# Tuning a minibinder against a bacterial HNH endonuclease motif protein

The target is a bacterial HNH endonuclease signature motif containing protein, possibly a single domain of it.

Target sequence: MNLIDIFTQVKECVYKGNTYSVRDNGAVFRHAKDRIYKNDNYWSFGTLNHKNGYLHLGSARVHRIVALAFLGEPPTQEHIVDHIDTNRQNNRPENLRYLTRLENALLNPLTRQKIIYHCGSIEAFFKNPKIIREKVAVNESQNFQWMRQVSVEEAQNCLKNLEYLFLQRELNTKEHSHKK

Starting minibinder: ELPDDLADRLTPSEQRAARADLRGMSSPEERQYFLDALRDAVAEMARRGRDGDDRDDRDDDRR

The two are predicted to dock like this:
Amino acid sequence: MNLIDIFTQVKECVYKGNTYSVRDNGAVFRHAKDRIYKNDNYWSFGTLNHKNGYLHLGSARVHRIVALAFLGEPPTQEHIVDHIDTNRQNNRPENLRYLTRLENALLNPLTRQKIIYHCGSIEAFFKNPKIIREKVAVNESQNFQWMRQVSVEEAQNCLKNLEYLFLQRELNTKEHSHKK
Amino acid sequence: ELPDDLADRLTPSEQRAARADLRGMSSPEERQYFLDALRDAVAEMARRGRDGDDRDDRDDDRR
């Protein structure tokens, strides 16, 4: 039994100028255009990139292709495709979701720990994101500086969603462990 | 100082950040508070995974 051939749905999408067929097991098939390249016209789960832990077909990240095919266009171009169970190799569409940049950041416990240390609480950050600006060391990572521009409305929306995002992860992890 | 058991569970970049934060702390109580919070974060990562996906996709179409 070949895992790549075990699926129930197939969809198509166009991602960055290439047409893909996508199976709901996370497999992708890049259709050739003018000529056939080595990554064309075969089914694959992708190849592991050891630097980032994602599966790739050529330069393309497979999870972004699968998300486009099964979830549709992201709400904005700034949305990130997240692996709900945190397994970057599990590209089944039910394991993928679109997150805002802030939601993606706040799922990271190290980011939350920094916010708590600098602001006193996550809630204090959401009331006044500018607190981070005043207390962050000059050489803090660039990943943290963008948060200084988060609006109160955006922060409050993220806070309301965050409990659901963790619950979704917990349920997905239990389902994943139970089935395996 | 960053305990070895925590360092072993962090990437090199995360270790550098944690050590930099600790060097900026003037009291043992502040350092211990930071280390306790860091230990809680590391435990959560072991339970729930590390973080969301990387936003920076530098890969363009290539054939």

Nothing here is measured in a lab: the structures are predicted, and each effect is judged from the modelled interface.

## The third helix and its neighbours

The first candidate swaps binder Met45 to Tyr and Asp59 to Gln, and is expected to hurt. Met45, on the third helix, lies against target Pro109 and Leu110, while Asp59 in the tail only grazes target Lys16 and Ser59. A tyrosine may fit the hydrophobic patch less well than flexible methionine, but the variant cannot be placed reliably enough to tell. The starting design remains the baseline.

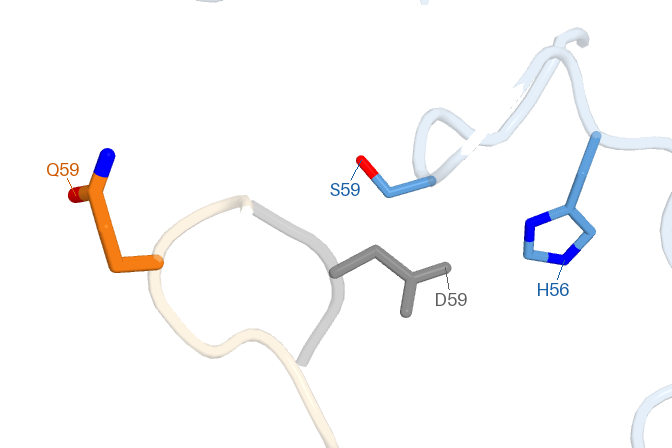
Binder Asp59 to Gln, laid onto the earlier pose, with the old side chain gray, the new one orange and target His56 and Ser59 blue. Here and below, any dashes link polar atoms that lie close in one sampled model; the text follows the consensus of the predictions, so the two can differ.

Swapping Tyr33 to Arg and Phe34 to Tyr, both on the binder's third helix, is expected to help. Position 33 stays peripheral, brushing target Tyr117 instead of Ile116. Phe34 hardly reached target Gln113, whereas Tyr34 settles against target Tyr117. That aromatic contact may outweigh the salt bridge lost between binder Asp57 and target Arg64. Both swaps enter the baseline.

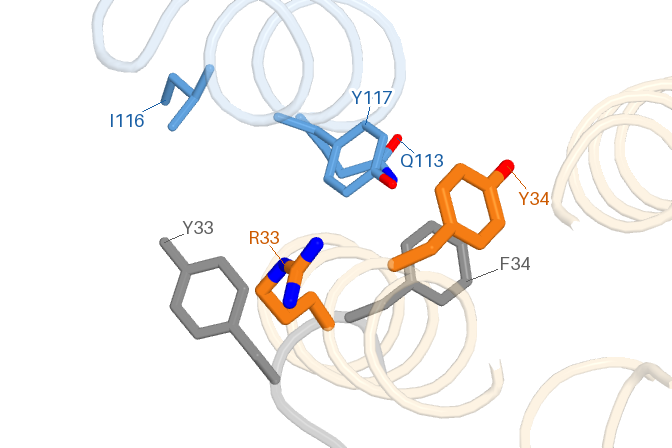
Binder Phe34 to Tyr and Tyr33 to Arg, beside target Gln113, Ile116 and Tyr117.

The next candidate combines binder Asp21 to Glu, Glu30 to Gln, Arg48 to Lys and Asp53 to Arg. It is expected to hurt badly and is dropped. In the baseline, Asp21 pairs with target Lys114, Glu30 hydrogen-bonds to target Tyr117, and Arg48 leans on target Phe166. The most drastic change is the charge reversal at Asp53, a loop residue hydrogen-bonded to target Tyr54 and His63, but without a dependable pose the cause stays open.

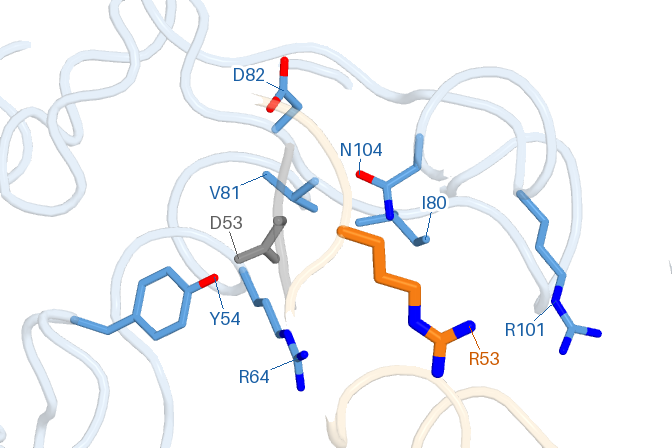
Binder Asp53 to Arg, laid onto the earlier pose among target Tyr54, Arg64, Val81 and Asn104.

Binder Asp21 to Val with Leu38 to Val is also expected to hurt a great deal, and neither is kept. Valine cannot make the salt bridge from Asp21, on the second helix, to target Lys114, and it may fall short of target Leu110 and Gln113, which Leu38 just reaches. Either could matter, as the prediction settles on no clear arrangement.

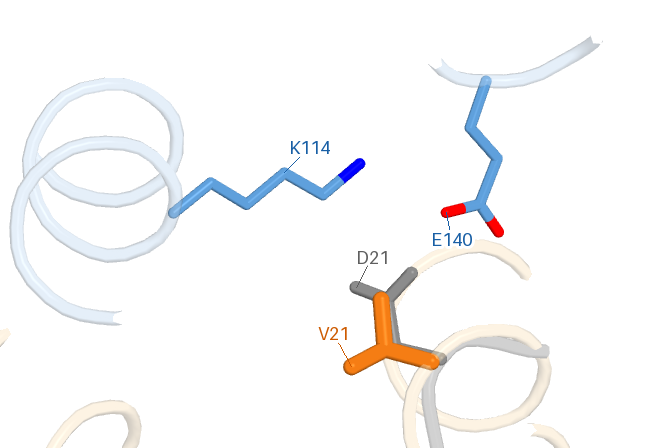
Binder Asp21 to Val, laid onto the earlier pose near target Lys114 and Glu140.

With Leu38 to Ala and Glu44 to Lys on the binder's third helix, the change is expected to hurt severely, so the baseline stands. Glu44 rests on target Pro109 and forms a salt bridge with target Arg112. Lysine would presumably turn that attraction into repulsion, while alanine strips most of the side chain from position 38. No trustworthy complex emerges to confirm either idea.

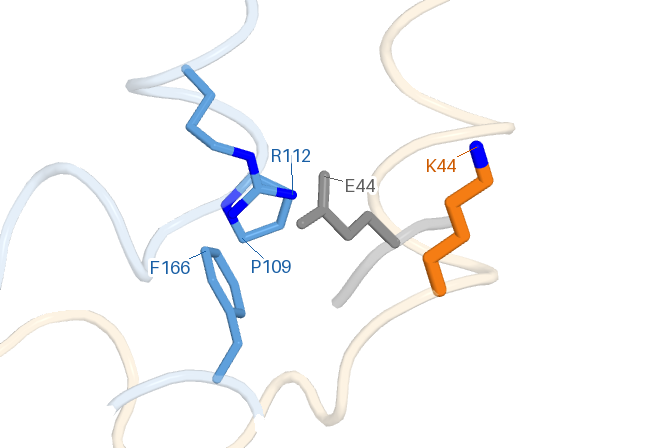
Binder Glu44 to Lys, with target Pro109, Arg112 and Phe166.

Little difference is expected from binder Asp8 to Pro and Met25 to Ile, and they are not adopted. Position 8, in the first helix, has no lasting target contact either way. In the loop before the third helix, Ile25 covers target Tyr117 as methionine did, suggesting that either hydrophobic side chain serves. The binder shifts, and its Leu10 leaves target Leu110 at no evident net cost.

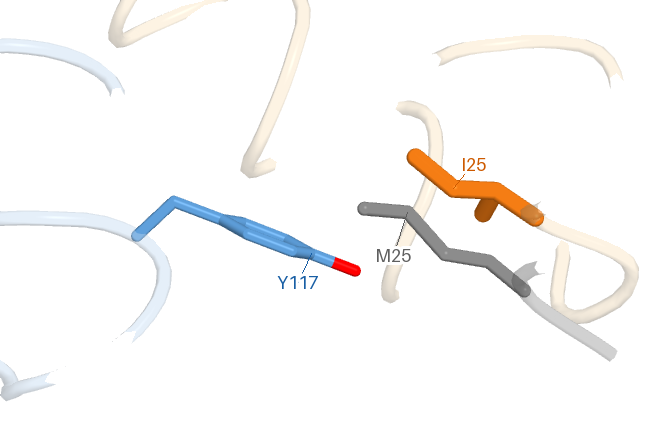
Binder Met25 to Ile, next to target Tyr117.

Taken together, binder Glu14 to Asp, Ala20 to Met, Arg33 to Tyr and Glu44 to Asp are expected to hurt greatly and are set aside. Glu14 lies on target Leu110 and Glu44 reaches target Arg112, while Ala20 and Arg33 make little or no contact. Aspartate keeps the charge but is one carbon shorter, so reach may be the problem, although the variant's placement is uncertain.

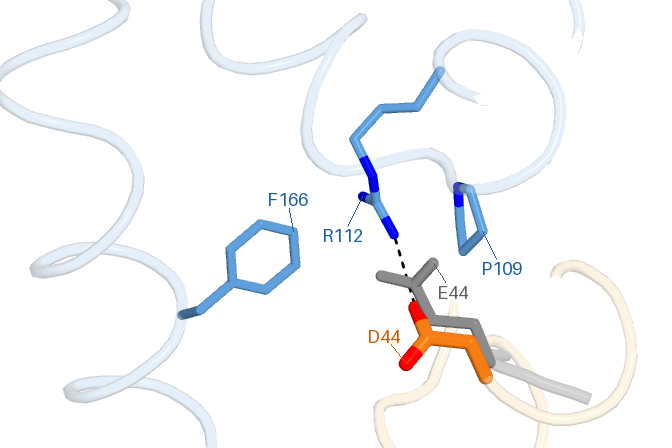
Binder Glu44 to Asp, with target Pro109, Arg112 and Phe166.

A candidate carrying binder Glu30 to Leu and Leu38 to Phe is expected to hurt badly, leaving the baseline unchanged. Leucine cannot reproduce the hydrogen bond from the Glu30 side chain to target Tyr117, and phenylalanine may crowd the space by target Leu110 and Gln113. The pose is again unresolved. Every Leu38 variant has fared poorly, perhaps because leucine supports the binder's fold, but each had a companion swap.

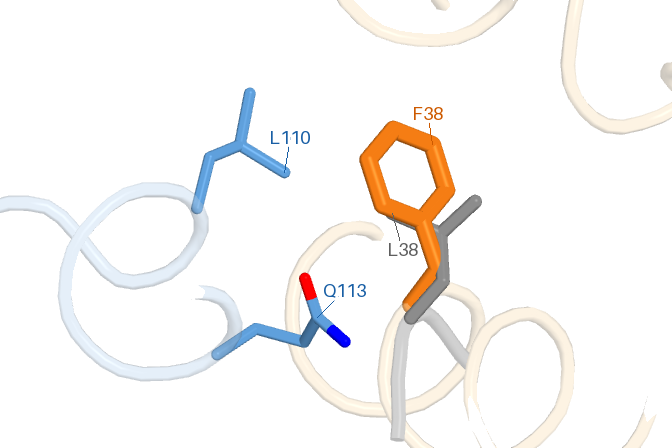
Binder Leu38 to Phe, near target Leu110 and Gln113.

## The loops flanking the third helix

Binder Arg48 to Gln and Asp51 to Arg are expected to help, and both are carried forward. Arg48, late in the helix, sat near the like charge of target Arg112; neutral Gln48 makes a backbone hydrogen bond with target Arg169. In the following loop, Asp51 simply rested on target Asn108. Arg51 forms a salt bridge with target Asp82, hydrogen-bonds to the backbone of target His83 and lies along target Leu107, which may offset the nearby positive charges of target Arg97 and Arg169. Binder Asp54 also gains bonds to target His63 and Arg64.

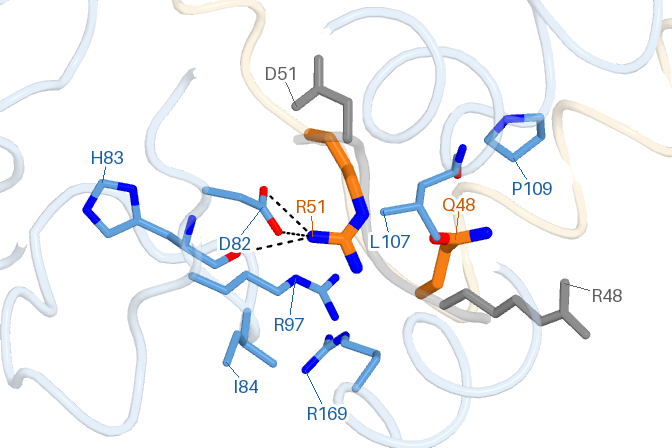
Binder Asp51 to Arg and Arg48 to Gln, with target Asp82, His83, Leu107 and Arg169.

Swapping binder Glu44 to Ser, Gln48 to Arg and Arg51 to Asp is expected to hurt severely, and the candidate is discarded. It removes the partners of target Arg112 and Asp82 and yields no reliable pose. Since positions 48 and 51 merely revert, only Ser44 separates it from the previous baseline, which did dock. That points to a real role for Glu44.

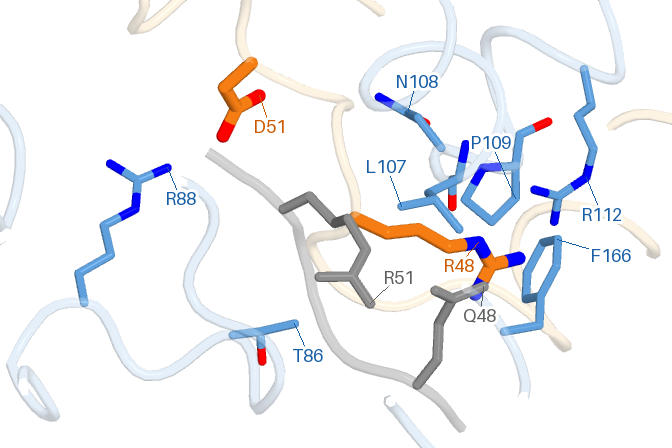
Binder Arg51 to Asp and Gln48 to Arg, laid onto the earlier pose near target Leu107, Asn108, Arg112 and Phe166.

The binder loop swaps Met25 to Asn and Arg50 to Thr are expected to hurt a great deal and are not retained. Locally they look reasonable: Asn25 trades packing for a hydrogen bond to target Tyr117, and Thr50 sits more fully against target Thr86. But the binder moves, its Glu30 lets go of target Tyr117, and its Arg51 loses the backbone of target His83. Those losses may outweigh the local gains.

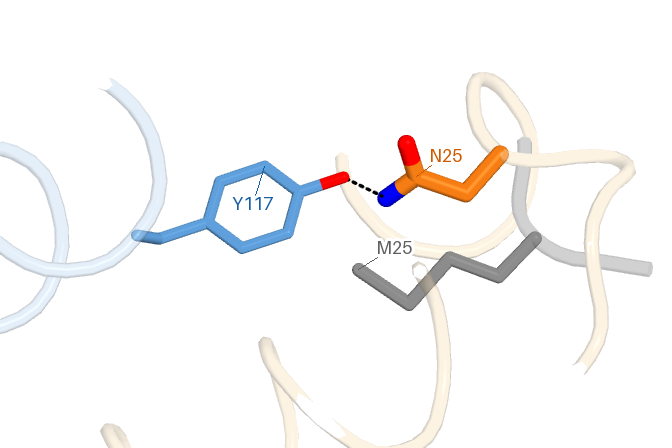
Binder Met25 to Asn, beside target Tyr117.

## The second and fourth helices

Binder Asp8 to Arg, Ala17 to Asp and Asp57 to Val are together expected to help, and all join the baseline. Position 8 still has no steady partner. On the second helix, Asp17 hydrogen-bonds to target Ser141, where alanine made no lasting contact. On the fourth, Asp57 only skimmed target Arg64, whereas Val57 nestles against target Asn52, Tyr54 and Arg61, with a backbone hydrogen bond to the last. Either site could explain the gain.

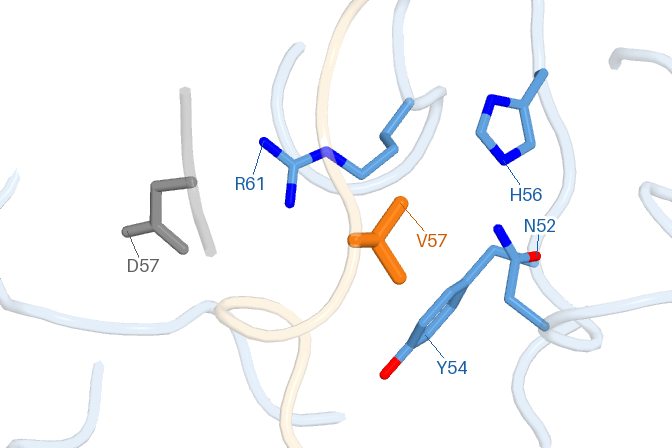
Binder Asp57 to Val, with the old binder laid onto the new pose near target Asn52, Tyr54 and Arg61.

Changing binder Glu30 to Asp and Asp54 to Gln is expected to hurt, so the baseline holds. The shorter Asp30 scarcely reaches target Tyr117. On the fourth helix, Gln54 keeps a backbone hydrogen bond to target Tyr54 but gives up the salt bridges to target Arg61 and Arg64, a basic patch that probably prefers an acid. As the pose shifts, binder Gln48 also loses contacts with target Thr86 and Arg169.

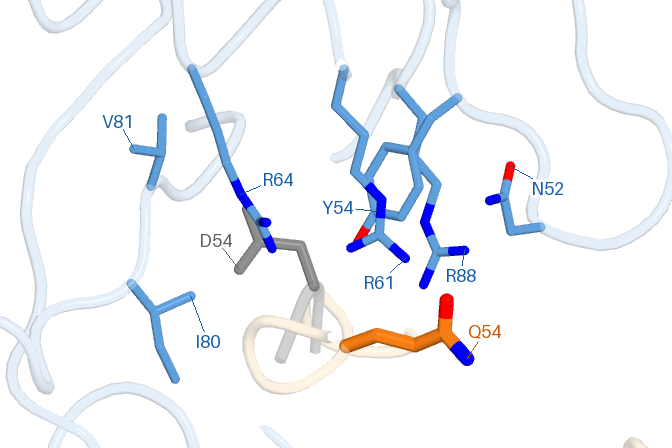
Binder Asp54 to Gln, among target Tyr54, Arg61 and Arg64.

## Around target Tyr117 and the Asp82 strand

The combination of binder Leu10 to Ile, Glu30 to Arg and Arg50 to Leu is expected to hurt greatly and goes no further. Ile10 still meets target Leu110, and Leu50 gains packing against target Thr86 and Pro109. However, Arg30 only brushes target Tyr117, and in the shifted pose binder Arg51 leaves target Asp82 for target Arg88. Exchanging a salt bridge for a like-charged neighbour is a plausible cost.

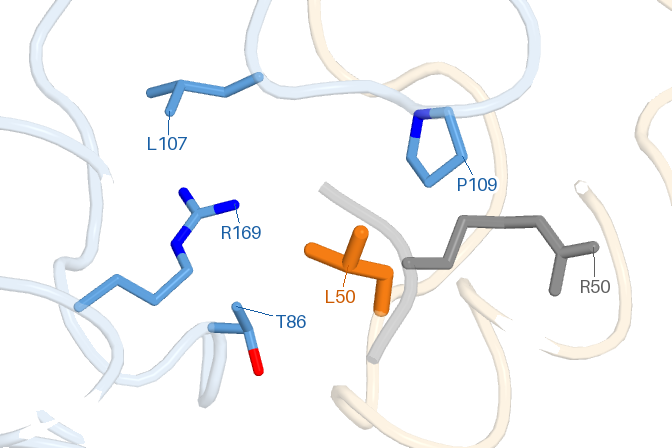
Binder Arg50 to Leu, with target Thr86, Leu107, Pro109 and Arg169.

Next come binder Ser13 to Ala, Met25 to Gln, Asp36 to Gly and Asp40 to Val, which are expected to help and become part of the baseline. Gln25 keeps methionine's packing against target Tyr117 and adds hydrogen bonds to it and to target Glu140; its extra length may allow what asparagine could not manage. Val40 meets target Gln113, where aspartate had no steady contact. Ala13 and Gly36 stay off the target, so positions 25 and 40 are the likelier contributors, though neither is tested alone.

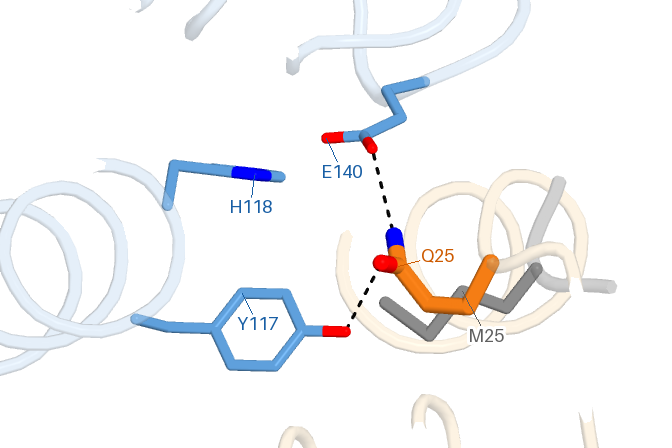
Binder Met25 to Gln, with the old binder laid onto the new pose beside target Tyr117, His118 and Glu140.

On the binder's third helix, Glu30 to Ile, Tyr34 to Phe and Met45 to Phe are expected to hurt badly, and none is kept. Glu30 now bonds to target Tyr117 through the backbone, and Tyr34, which loses its hydroxyl, lies against target Lys114 and Tyr117. Phe45 again brings a rigid ring to target Pro109 and Leu110. A poor fit would agree with the Tyr45 candidate, but there is no convincing pose to check.

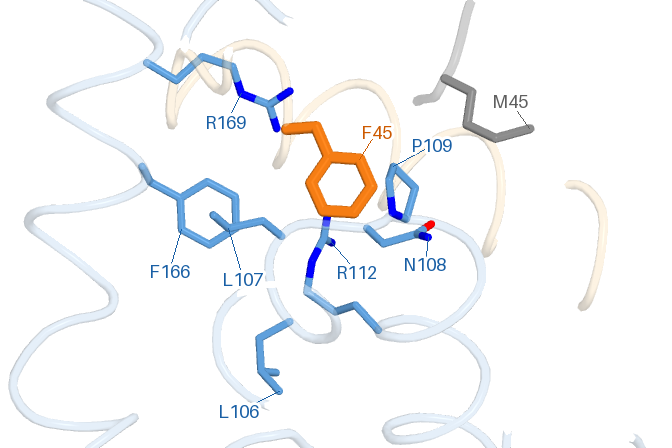
Binder Met45 to Phe, laid onto the earlier pose near target Leu107, Pro109, Arg112 and Phe166.

Binder Glu30 to Lys with Gly52 to Asn is expected to help, and both are kept. Lys30 retains the backbone hydrogen bond to target Tyr117, so an acid seems unnecessary there. In the loop, binder Asn52 preserves glycine's backbone bond to target Asn104, packs against target Tyr54, and hydrogen-bonds to target His83 and the backbone of target Val81. An amide, both donor and acceptor, plausibly suits this strand. Binder Asp54 meanwhile leaves target Tyr54 and His63 and pairs with target Arg101.

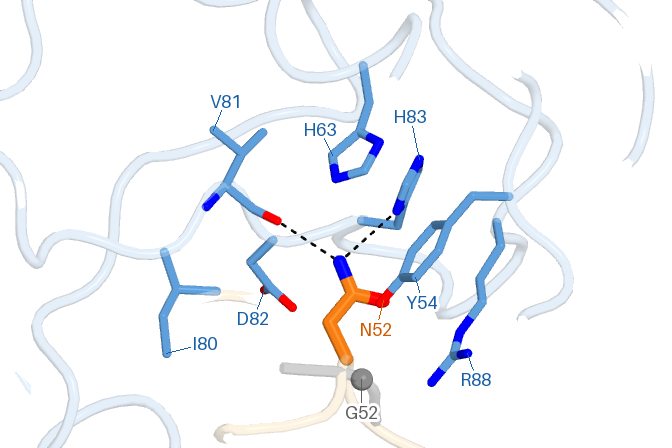
Binder Gly52 to Asn, among target Tyr54, Val81, Asp82 and His83.

## The whole interface

This last candidate is the best overall, with a confidently modelled interface predicted to be far better than the starting one.

Final sequence: ELPDDLARRLTPAEQRDARADLRGQSSPEKRQRYLGALRVAVAEMARQGRRNDDRDVRDDDRR

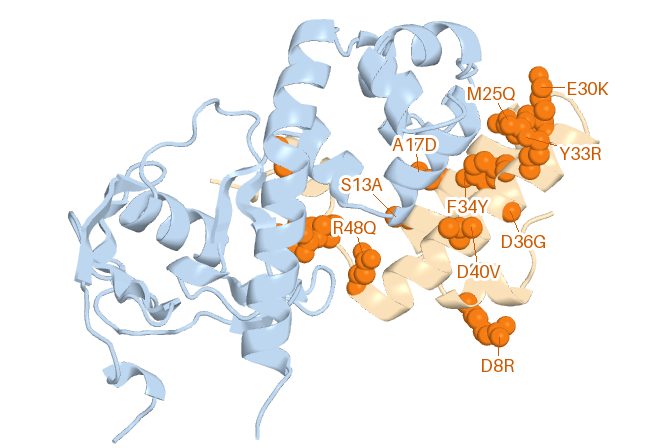
The final complex, with the target pale blue, the binder pale orange and side chains that differ from the start as orange spheres.

The predictions favor a binder helix lying across target Pro109, Leu110 and Gln113, with nonpolar Val40, Ala41 and Met45, and with Glu44 reaching target Arg112. Around target Tyr117, they favor side chains able both to pack and to hydrogen-bond, here binder Gln25, Arg33 and Tyr34. Nearby, binder Asp21 supplies an acid for target Lys114 and joins binder Asp17 at target Ser141.

Beyond that helix's neutral Gln48, the favored binder has a long positive side chain, Arg51, for target Asp82 and a small amide, Asn52, for the same strand. Binder acids at 54, 56 and 60 meet target Arg101, Arg61 and Arg64 respectively, while binder Val57 ends up against target Glu78 and Ile80.

The predictions disfavor shortening or reversing binder Glu44, aromatic rings at 45, replacing Asp21 or Leu38, neutralizing Asp54, and changes that loosen Arg51 from the target strand. Because the swaps came in groups, most of these preferences remain inferences.